A helical minibinder against the transcriptional regulator CtsR

A tyrosine on a helix of CtsR lay in the middle of the site studied here, with the start of the chain to one side and a loop bearing an arginine to the other. The starting design, a 64-residue minibinder, presented two helices to this surface. Nothing was tested at the bench: all structures and changes in binding were predictions of a model.

Target sequence: MRNISDIIEGYLKSIIEKEENASIEIKRNEIAERFQCVPSQINYVIKTRFTVERGYAVESKRGGGGYIRIYRVQSNSRKDLLEQALDILEAEASSTMAEDVIYRLTEEEIISEREAKLMLAAVGRTTLRYMLPERDALRSRILRAMLVTLLYEEVE

Starting design: MLEKLKKLEKIFEKFQIEYFDDFERSGGYNDKEALKEFRKVAKDFDKVNDIFDELIEELEEKEQ

A model of the two together, with the target as the first chain:
């Protein structure tokens, strides 16, 4: 069986891309019915696939009459995206946060797939496995150094 | 009370996310028995989430 979370993510992203304001408003129950799943699955997809680190902002209202609004955070330049990534990575980065940032930069063609693979290897869970308690701070420092290099190279 | 309830909700949300992550990373969609159990657990998550929504909305109305 296909991963239902990936299917829901693809559907929602395709709708957002078609909208002029890069946003959509949905009801959990309607999406759950469409994909024959439960509302908690929808919450999971929204929380993990539409994060600030991936370039989205989400508003939601509780209850059965509630809604979810998803906005694509617009960026008009390579510099803006790199600066946003640096802000996200200011102090500490979990492996998940680092992966999300790298994924976004790859989707926006700021970095190549080859660059993404090297960055993931350098800051990955396996590479930093024994660096507690400073692991997440070290991950941030390493990734930030790579991104700052890209930012200055662009300016030059 | 309201602050503690919201804190508990966030803790449970983290657990829900970890459960779904573990299910997907283990290849659970390819395991018929695992998928059946996953669906039961997900329905229980919804029951708990509904109770959180009811309690939080009630307490927020009292704060008005």
């Amino acid at each position: 069986m296909r991963n239902i979370s990936d299917i829901i993510e693809g559907y929602l992203k395709s709708i957002i891309e078609k909208e002029e304001n890069a946003s959509i408003e949905i009801k959990r129950n309607e999406i759950a019915e469409r994909f024959q799943c439960v509302p908690s699955q929808i919450n999971y997809v929204i929380k993990t696939r539409f994060t600030v680190e991936r370039g989205y902002a989400v508003e939601s209202k509780r209850g059965g009459g509630g809604y979810i609004r998803i906005y694509r955070v617009q960026s008009n330049s390579r510099k803006d995206l790199l600066e946003q990534a640096l802000d996200i990575l200011e102090a500490e980065a979990s492996s998940t946060m680092a992966e999300d940032v790298i994924y976004r930069l790859t989707e926006e063609e700021i970095i190549s797939e080859r660059e993404a693979k090297l960055m993931l290897a350098a800051v990955g869970r396996t590479t930093l496995r024994y660096m507690l308690p400073e692991r997440d701070a070290l991950r941030s420092r390493i990734l930030r150094a790579m991104l700052v290099t890209l930012l200055y190279e662009e300016v030059e | 009370m309201l602050e503690k309830l919201k804190k508990l909700e966030k803790i449970f949300e983290k657990f829900q996310i970890e459960y779904f992550d573990d299910f997907e990373r283990s290849g659970g969609y390819n395991d018929k028995e695992a998928l059946k159990e996953f669906r039961k657990v997900a329905k229980d998550f919804d029951k708990v989430n509904d109770i959180f929504d009811e309690l939080i909305e009630e307490l927020e109305e009292k704060e008005q």

The central tyrosine was Y44 of the target, and the loop arginine was R62. Mutations always refer to the binder. Each trial was made from, and compared with, the best design so far, called the reference.

The first trial was E24K+D53L. Binder E24 had hydrogen-bonded to target N3, S5 and Y44 and formed a salt bridge with R49, while binder D53 had paired with target R62. As a result of the mutations, predicted affinity fell sharply. The model could no longer place the binder with confidence, so no new contacts could be assigned. Removing an acidic partner from each arginine was a plausible cause, although the two losses could not be separated.

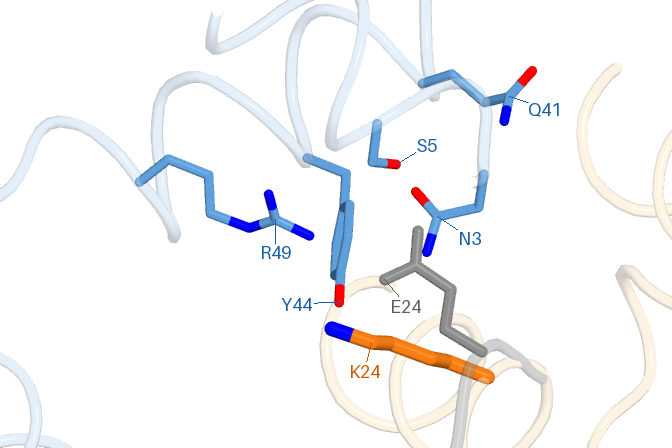
E24K beside target N3, S5, Y44 and R49, with the old side chain gray, the new one orange and target residues blue. Each close-up shows one of several predicted models, with close polar atoms joined by dashes; a bond that most other predictions lack is treated as absent in the text.

K62A shortened a lysine on the binder's second helix that had made no lasting contact with CtsR. There was reason to expect binding to be neither stronger nor weaker. The alanine was equally uninvolved, and the reference stayed as it was.

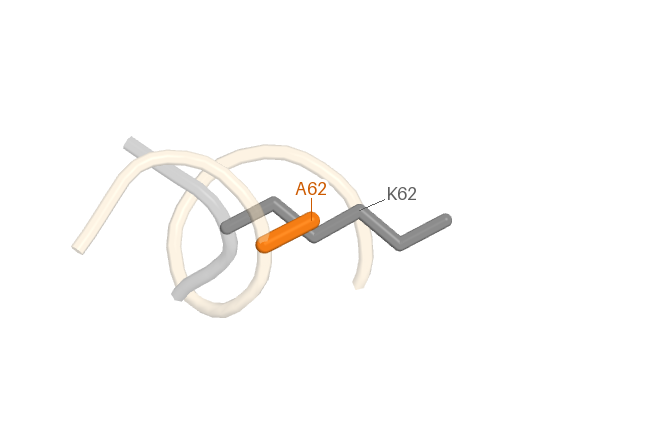
K62A, with no target residue near enough to be drawn.

Q16S+E57W replaced a glutamine that grazed target S40 and a glutamate that lay against target R62. In the model, this made for an essentially unchanged binder. The serine made no persistent contact, and the tryptophan rested on R62 in turn, suggesting that position 57 could accommodate a bulky, uncharged side chain.

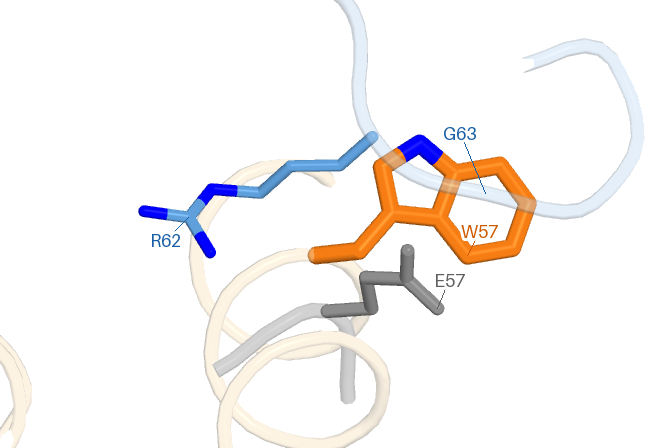
E57W beside target R62 and G63.

F20H+A42T altered a phenylalanine lying across target S40, Q41 and Y44 and an alanine whose backbone hydrogen-bonded to S40. The change seemed to do little to predicted binding. Histidine still met Q41 and Y44, and threonine kept the backbone bond, although binder E24 lost its hydrogen bond to Y44. A smaller, more polar ring apparently sufficed at position 20.

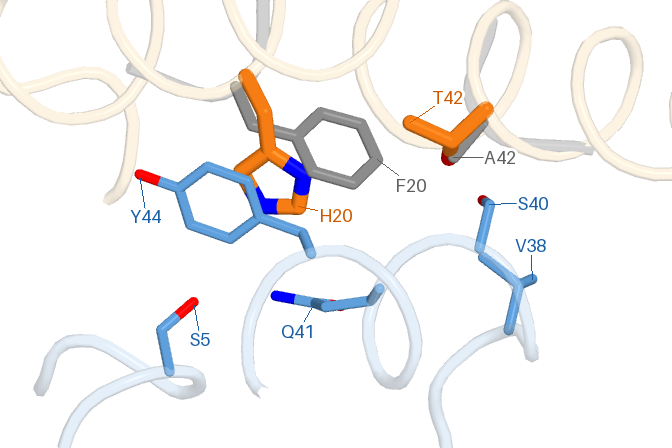
F20H and A42T near target S40, Q41 and Y44.

I17L+R25E+D53E changed an isoleucine packed against target Y44 and K47, an arginine near the like-charged target R125, and the aspartate paired with target R62. Computed affinity decreased as a result. Leucine retained the isoleucine's partners and E25 made no stable contact, but E53 only brushed R62, without a salt bridge. Binder E13 also stopped packing against K47. Side-chain geometry may have mattered at 17 or 53, even with the chemistry conserved.

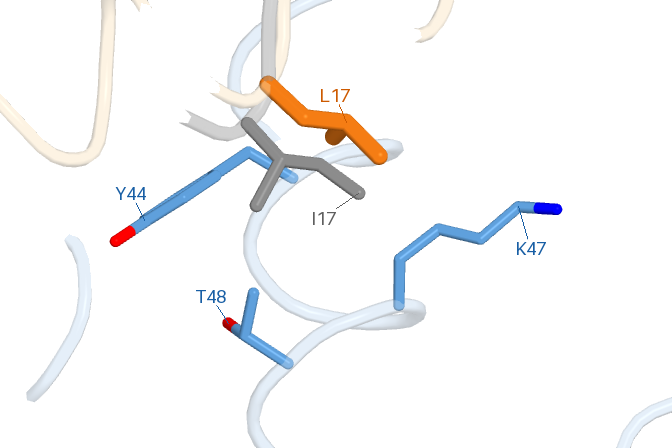
I17L beside target Y44, K47 and T48.

In E9Y+Q16V+D21Y, binder E9 had formed a salt bridge with target R62, Q16 had skimmed S40, and D21 had hydrogen-bonded to Y44. The model gave reason to expect weaker binding. Y9 packed against and hydrogen-bonded to R62 but offered no charge, V16 was out of contact, and Y21 met Y44 without a hydrogen bond. The bonds from binder E24 to target N3 and binder A42 to target S40 also disappeared. Exchanging small acids for large rings may have disturbed the polar fit.

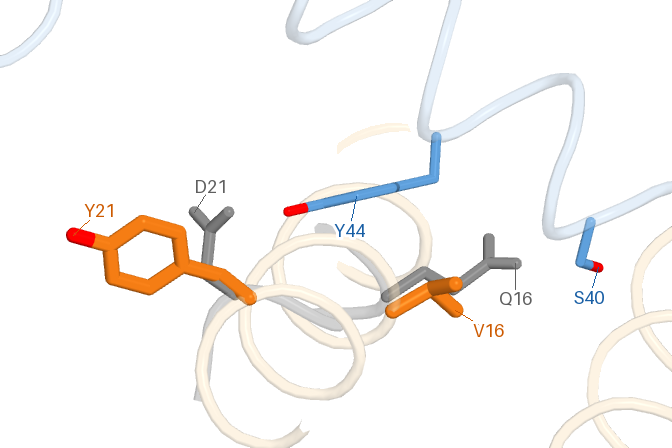
D21Y and Q16V near target S40 and Y44.

R39F+A42G replaced an arginine that scarcely reached target M1 and the alanine bonded through its backbone to target S40. Against CtsR, this made for a better predicted binder, which became the reference. F39 packed against target I4 and C37, and G42 kept the backbone bond. The gain could have come from nonpolar packing, the removal of a positive charge or a closer approach allowed by glycine.

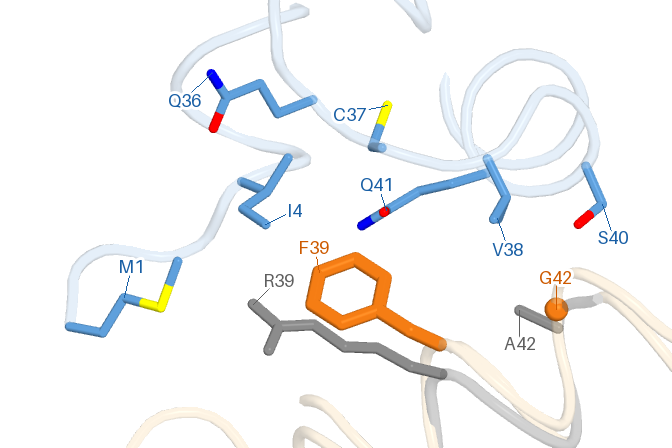
R39F and A42G near target I4, C37 and S40.

I17Y put an aromatic ring in place of the isoleucine lying against target Y44 and K47. The change seemed to hurt binding in the model. Tyrosine reached target N43 as well, but the salt bridge from binder E13 to K47 and the bond from binder G42 to target S40 were lost. The larger side chain probably gained its contact at its neighbours' expense.

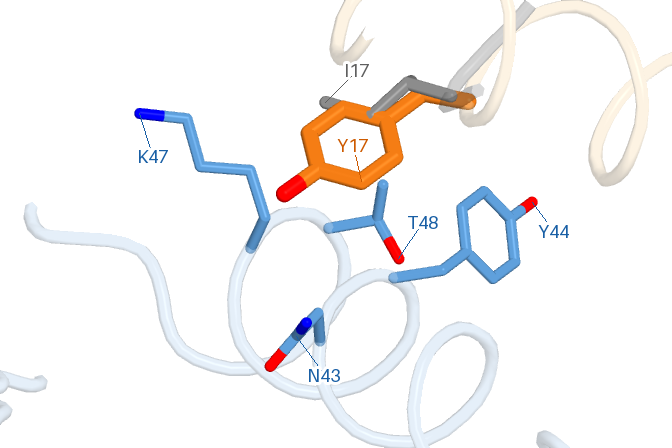
I17Y among target N43, Y44, K47 and T48.

F38N+E57I+K62A changed a phenylalanine resting on target Q41, the glutamate against target R62 and the noncontacting lysine. With these mutations, predicted affinity increased, and all three were carried forward. N38 only grazed Q41, I57 packed against R62, and A62 remained out of contact. Binder F39 shifted from target I4 to V38, and binder Y29 lost a hydrogen bond to Q41. Since K62A alone had been neutral, position 38 or 57 was the likelier source of the gain.

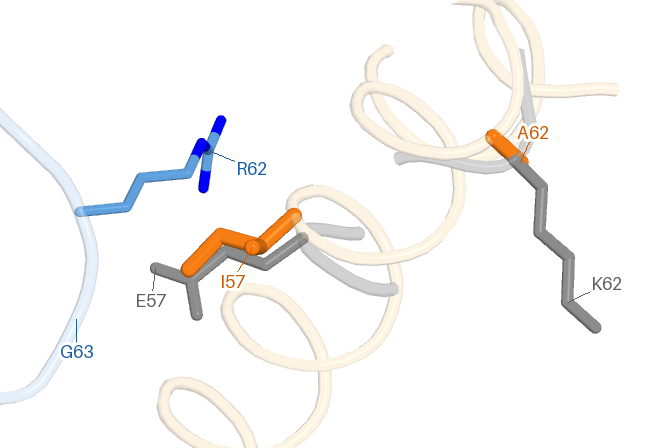
E57I and K62A, shown with target R62 and G63.

E24D+N30M shortened the glutamate linking target N3, S5, Y44 and R49 and replaced a loop asparagine at the margin of target M1. Binding was expected to be about as strong as before, and the reference stood. D24 kept a hydrogen bond to S5 and contact with N3, while M30 remained marginal. The full network at position 24 thus appeared dispensable.

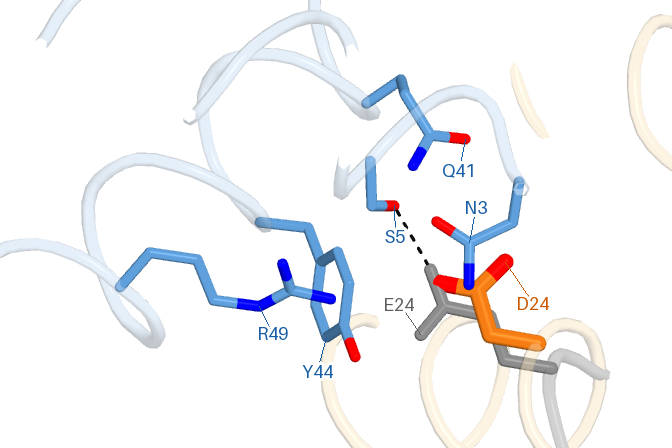
E24D near target N3, S5, Y44 and R49.

I57E restored the original glutamate in place of the isoleucine lying against target R62. This made for a worse binder in the model. Glutamate also packed against R62, so the contacts did not explain the difference. The reversion did isolate position 57, however, and supported a contribution from isoleucine to the earlier gain, perhaps through better packing on the arginine's aliphatic stem.

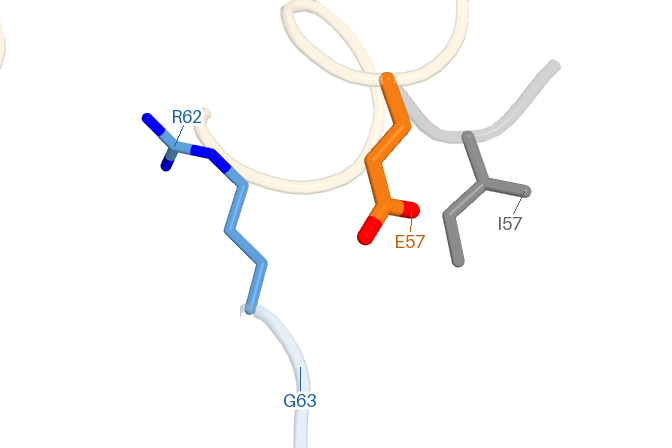
I57E beside target R62 and G63.

E24D+F39N again shortened the networked glutamate and replaced the phenylalanine lying on target C37 and V38. The change seemed to have little effect on predicted binding. This time D24 bonded to target S5 and Y44 and kept the R49 salt bridge. N39 packed against V38 and hydrogen-bonded to the backbone of target Q36. Polar contacts could apparently substitute for the ring, arguing against a strictly hydrophobic explanation for the R39F+A42G gain.

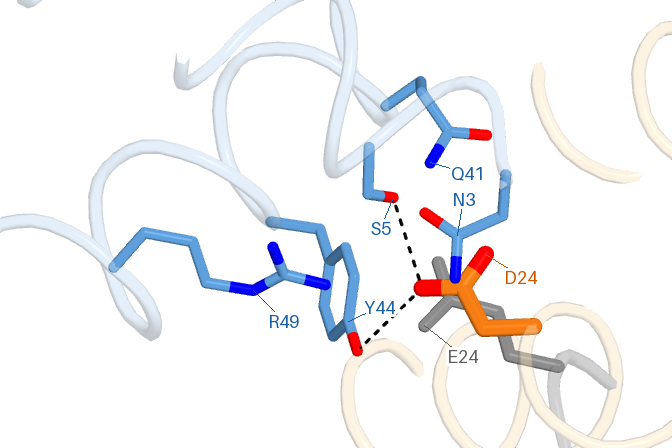
E24D among target N3, S5, Y44 and R49.

F20Y+E24T added a hydroxyl to the ring spanning target S40, Q41 and Y44 and removed the acid paired with target R49. Computed affinity held, and neither mutation was kept. Y20 retained the packing and added a hydrogen bond to S40, whereas T24 merely brushed target N3. Either the gain offset the loss, or the acid mattered less than its contacts implied.

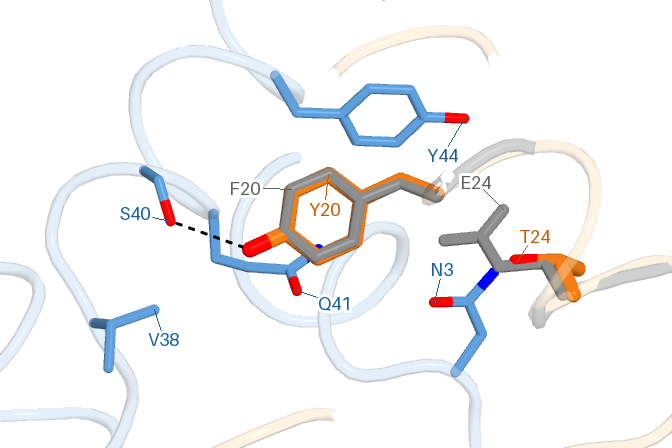
F20Y and E24T near target N3, S40, Q41 and Y44, with the old binder laid onto the new pose.

N30K placed a positive charge in the binder's loop, where asparagine had made only glancing contact with target M1. There was reason to expect stronger binding, and the variant became the reference. Lysine was no more engaged with M1, but neighbouring binder Y29 moved from target I4 to R2. A shift in the loop may have contributed, though the lysine's own contacts offered no explanation.

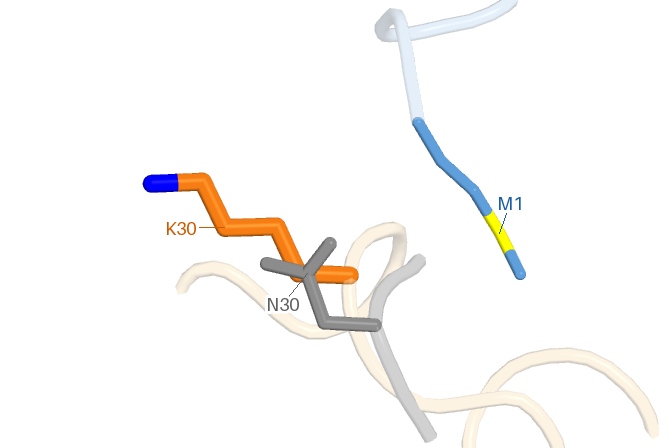
N30K near target M1.

I17V+K30E+N49T trimmed the isoleucine against target Y44 and K47, reversed the loop charge near target M1, and replaced an asparagine at the edge of target S40 and N43. The result was a poorer predicted binder. V17 kept its partners and reached target T48, E30 lost touch with the target, and T49 only skimmed N43. Binder Y29 returned from R2 to I4. Undoing the benefit of K30 was a plausible cause, but the other mutations could not be excluded.

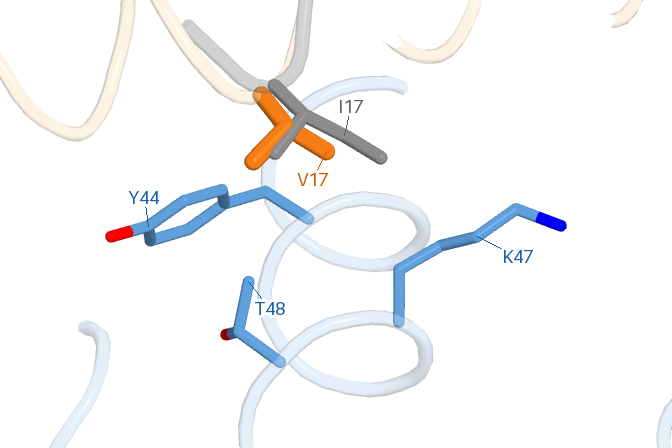
I17V beside target Y44, K47 and T48.

E24K+D53N+I56L altered the acids paired with target R49 and R62, along with an isoleucine packed against R62. The change seemed to hurt predicted binding severely. K24 lost the hydrogen bonds and sat near the like-charged R49, N53 kept only a hydrogen bond to R62, and L56 preserved its packing. Since aspartate and threonine had been tolerated at 24, repulsion was a likelier problem there than loss of the acid. As in the first trial, however, D53 had been removed too.

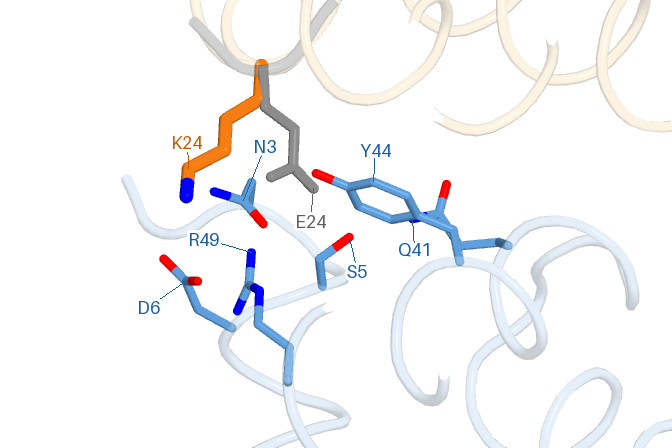
E24K near target N3, S5, Y44 and R49.

L35G+F45R replaced two hydrophobic residues of the second helix, which had rested on target M1 and S40 respectively. As a result, modelled affinity dropped steeply. G35 made no lasting contact, and although R45 packed against and hydrogen-bonded to S40, binder E24 lost its hold on target Y44. Glycine may have weakened the helix, or arginine may have fitted poorly where the ring had been.

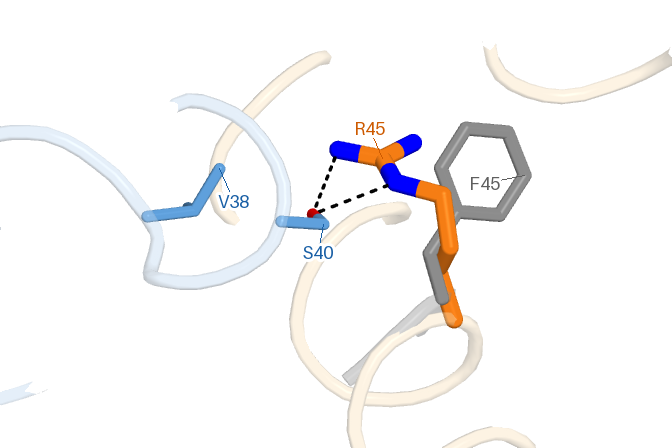
F45R beside target V38 and S40.

D21N neutralized the aspartate that packed against and hydrogen-bonded to target Y44. Binding was expected to be neither stronger nor weaker, and the reference was retained. Asparagine made both interactions, suggesting that size and hydrogen bonding mattered more here than charge.

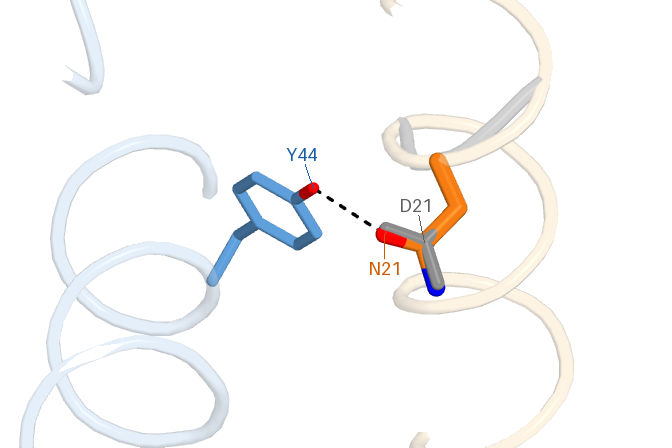
D21N beside target Y44.

The best design was therefore the one reached with N30K, carrying N30K+F38N+R39F+A42G+E57I+K62A. It was predicted to bind far better than the start, and its interface was modelled with confidence.

Final design: MLEKLKKLEKIFEKFQIEYFDDFERSGGYKDKEALKENFKVGKDFDKVNDIFDELIIELEEAEQ

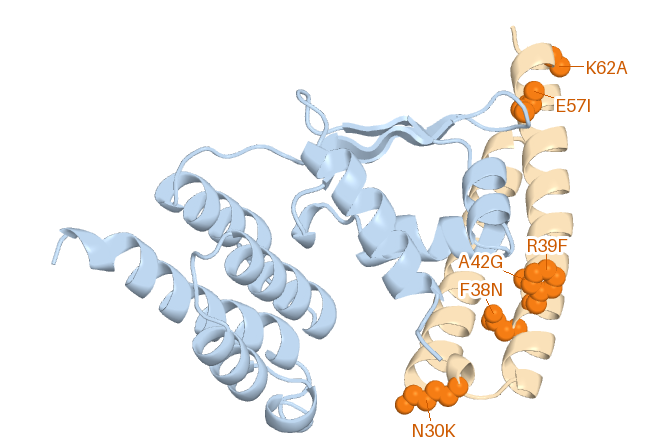
The final complex, with the target pale blue, the binder pale orange and side chains that differ from the start as orange spheres.

Around target Y44 and K47, the predictions favored isoleucine at binder position 17, a ring at 20, a small hydrogen-bonding residue at 21 and the retention of E13. Position 24, facing target N3, S5 and R49, accepted glutamate, aspartate or, alongside Y20, threonine. Near target S40, the best design placed G42 and D46 as hydrogen-bonding partners, with L35 and F45 packing on target M1 and S40. Position 39 accepted phenylalanine or asparagine, and the loop did better with lysine than asparagine at 30. Target R62 was best served by acids at 9 and 53 together with isoleucines at 56 and 57.

The predictions argued against tyrosine at 17 and glutamate at 57. They also cautioned against lysine at 24, any replacement of D53, the paired tyrosines at 9 and 21, and the joint loss of L35 and F45, although these were tried only in combinations.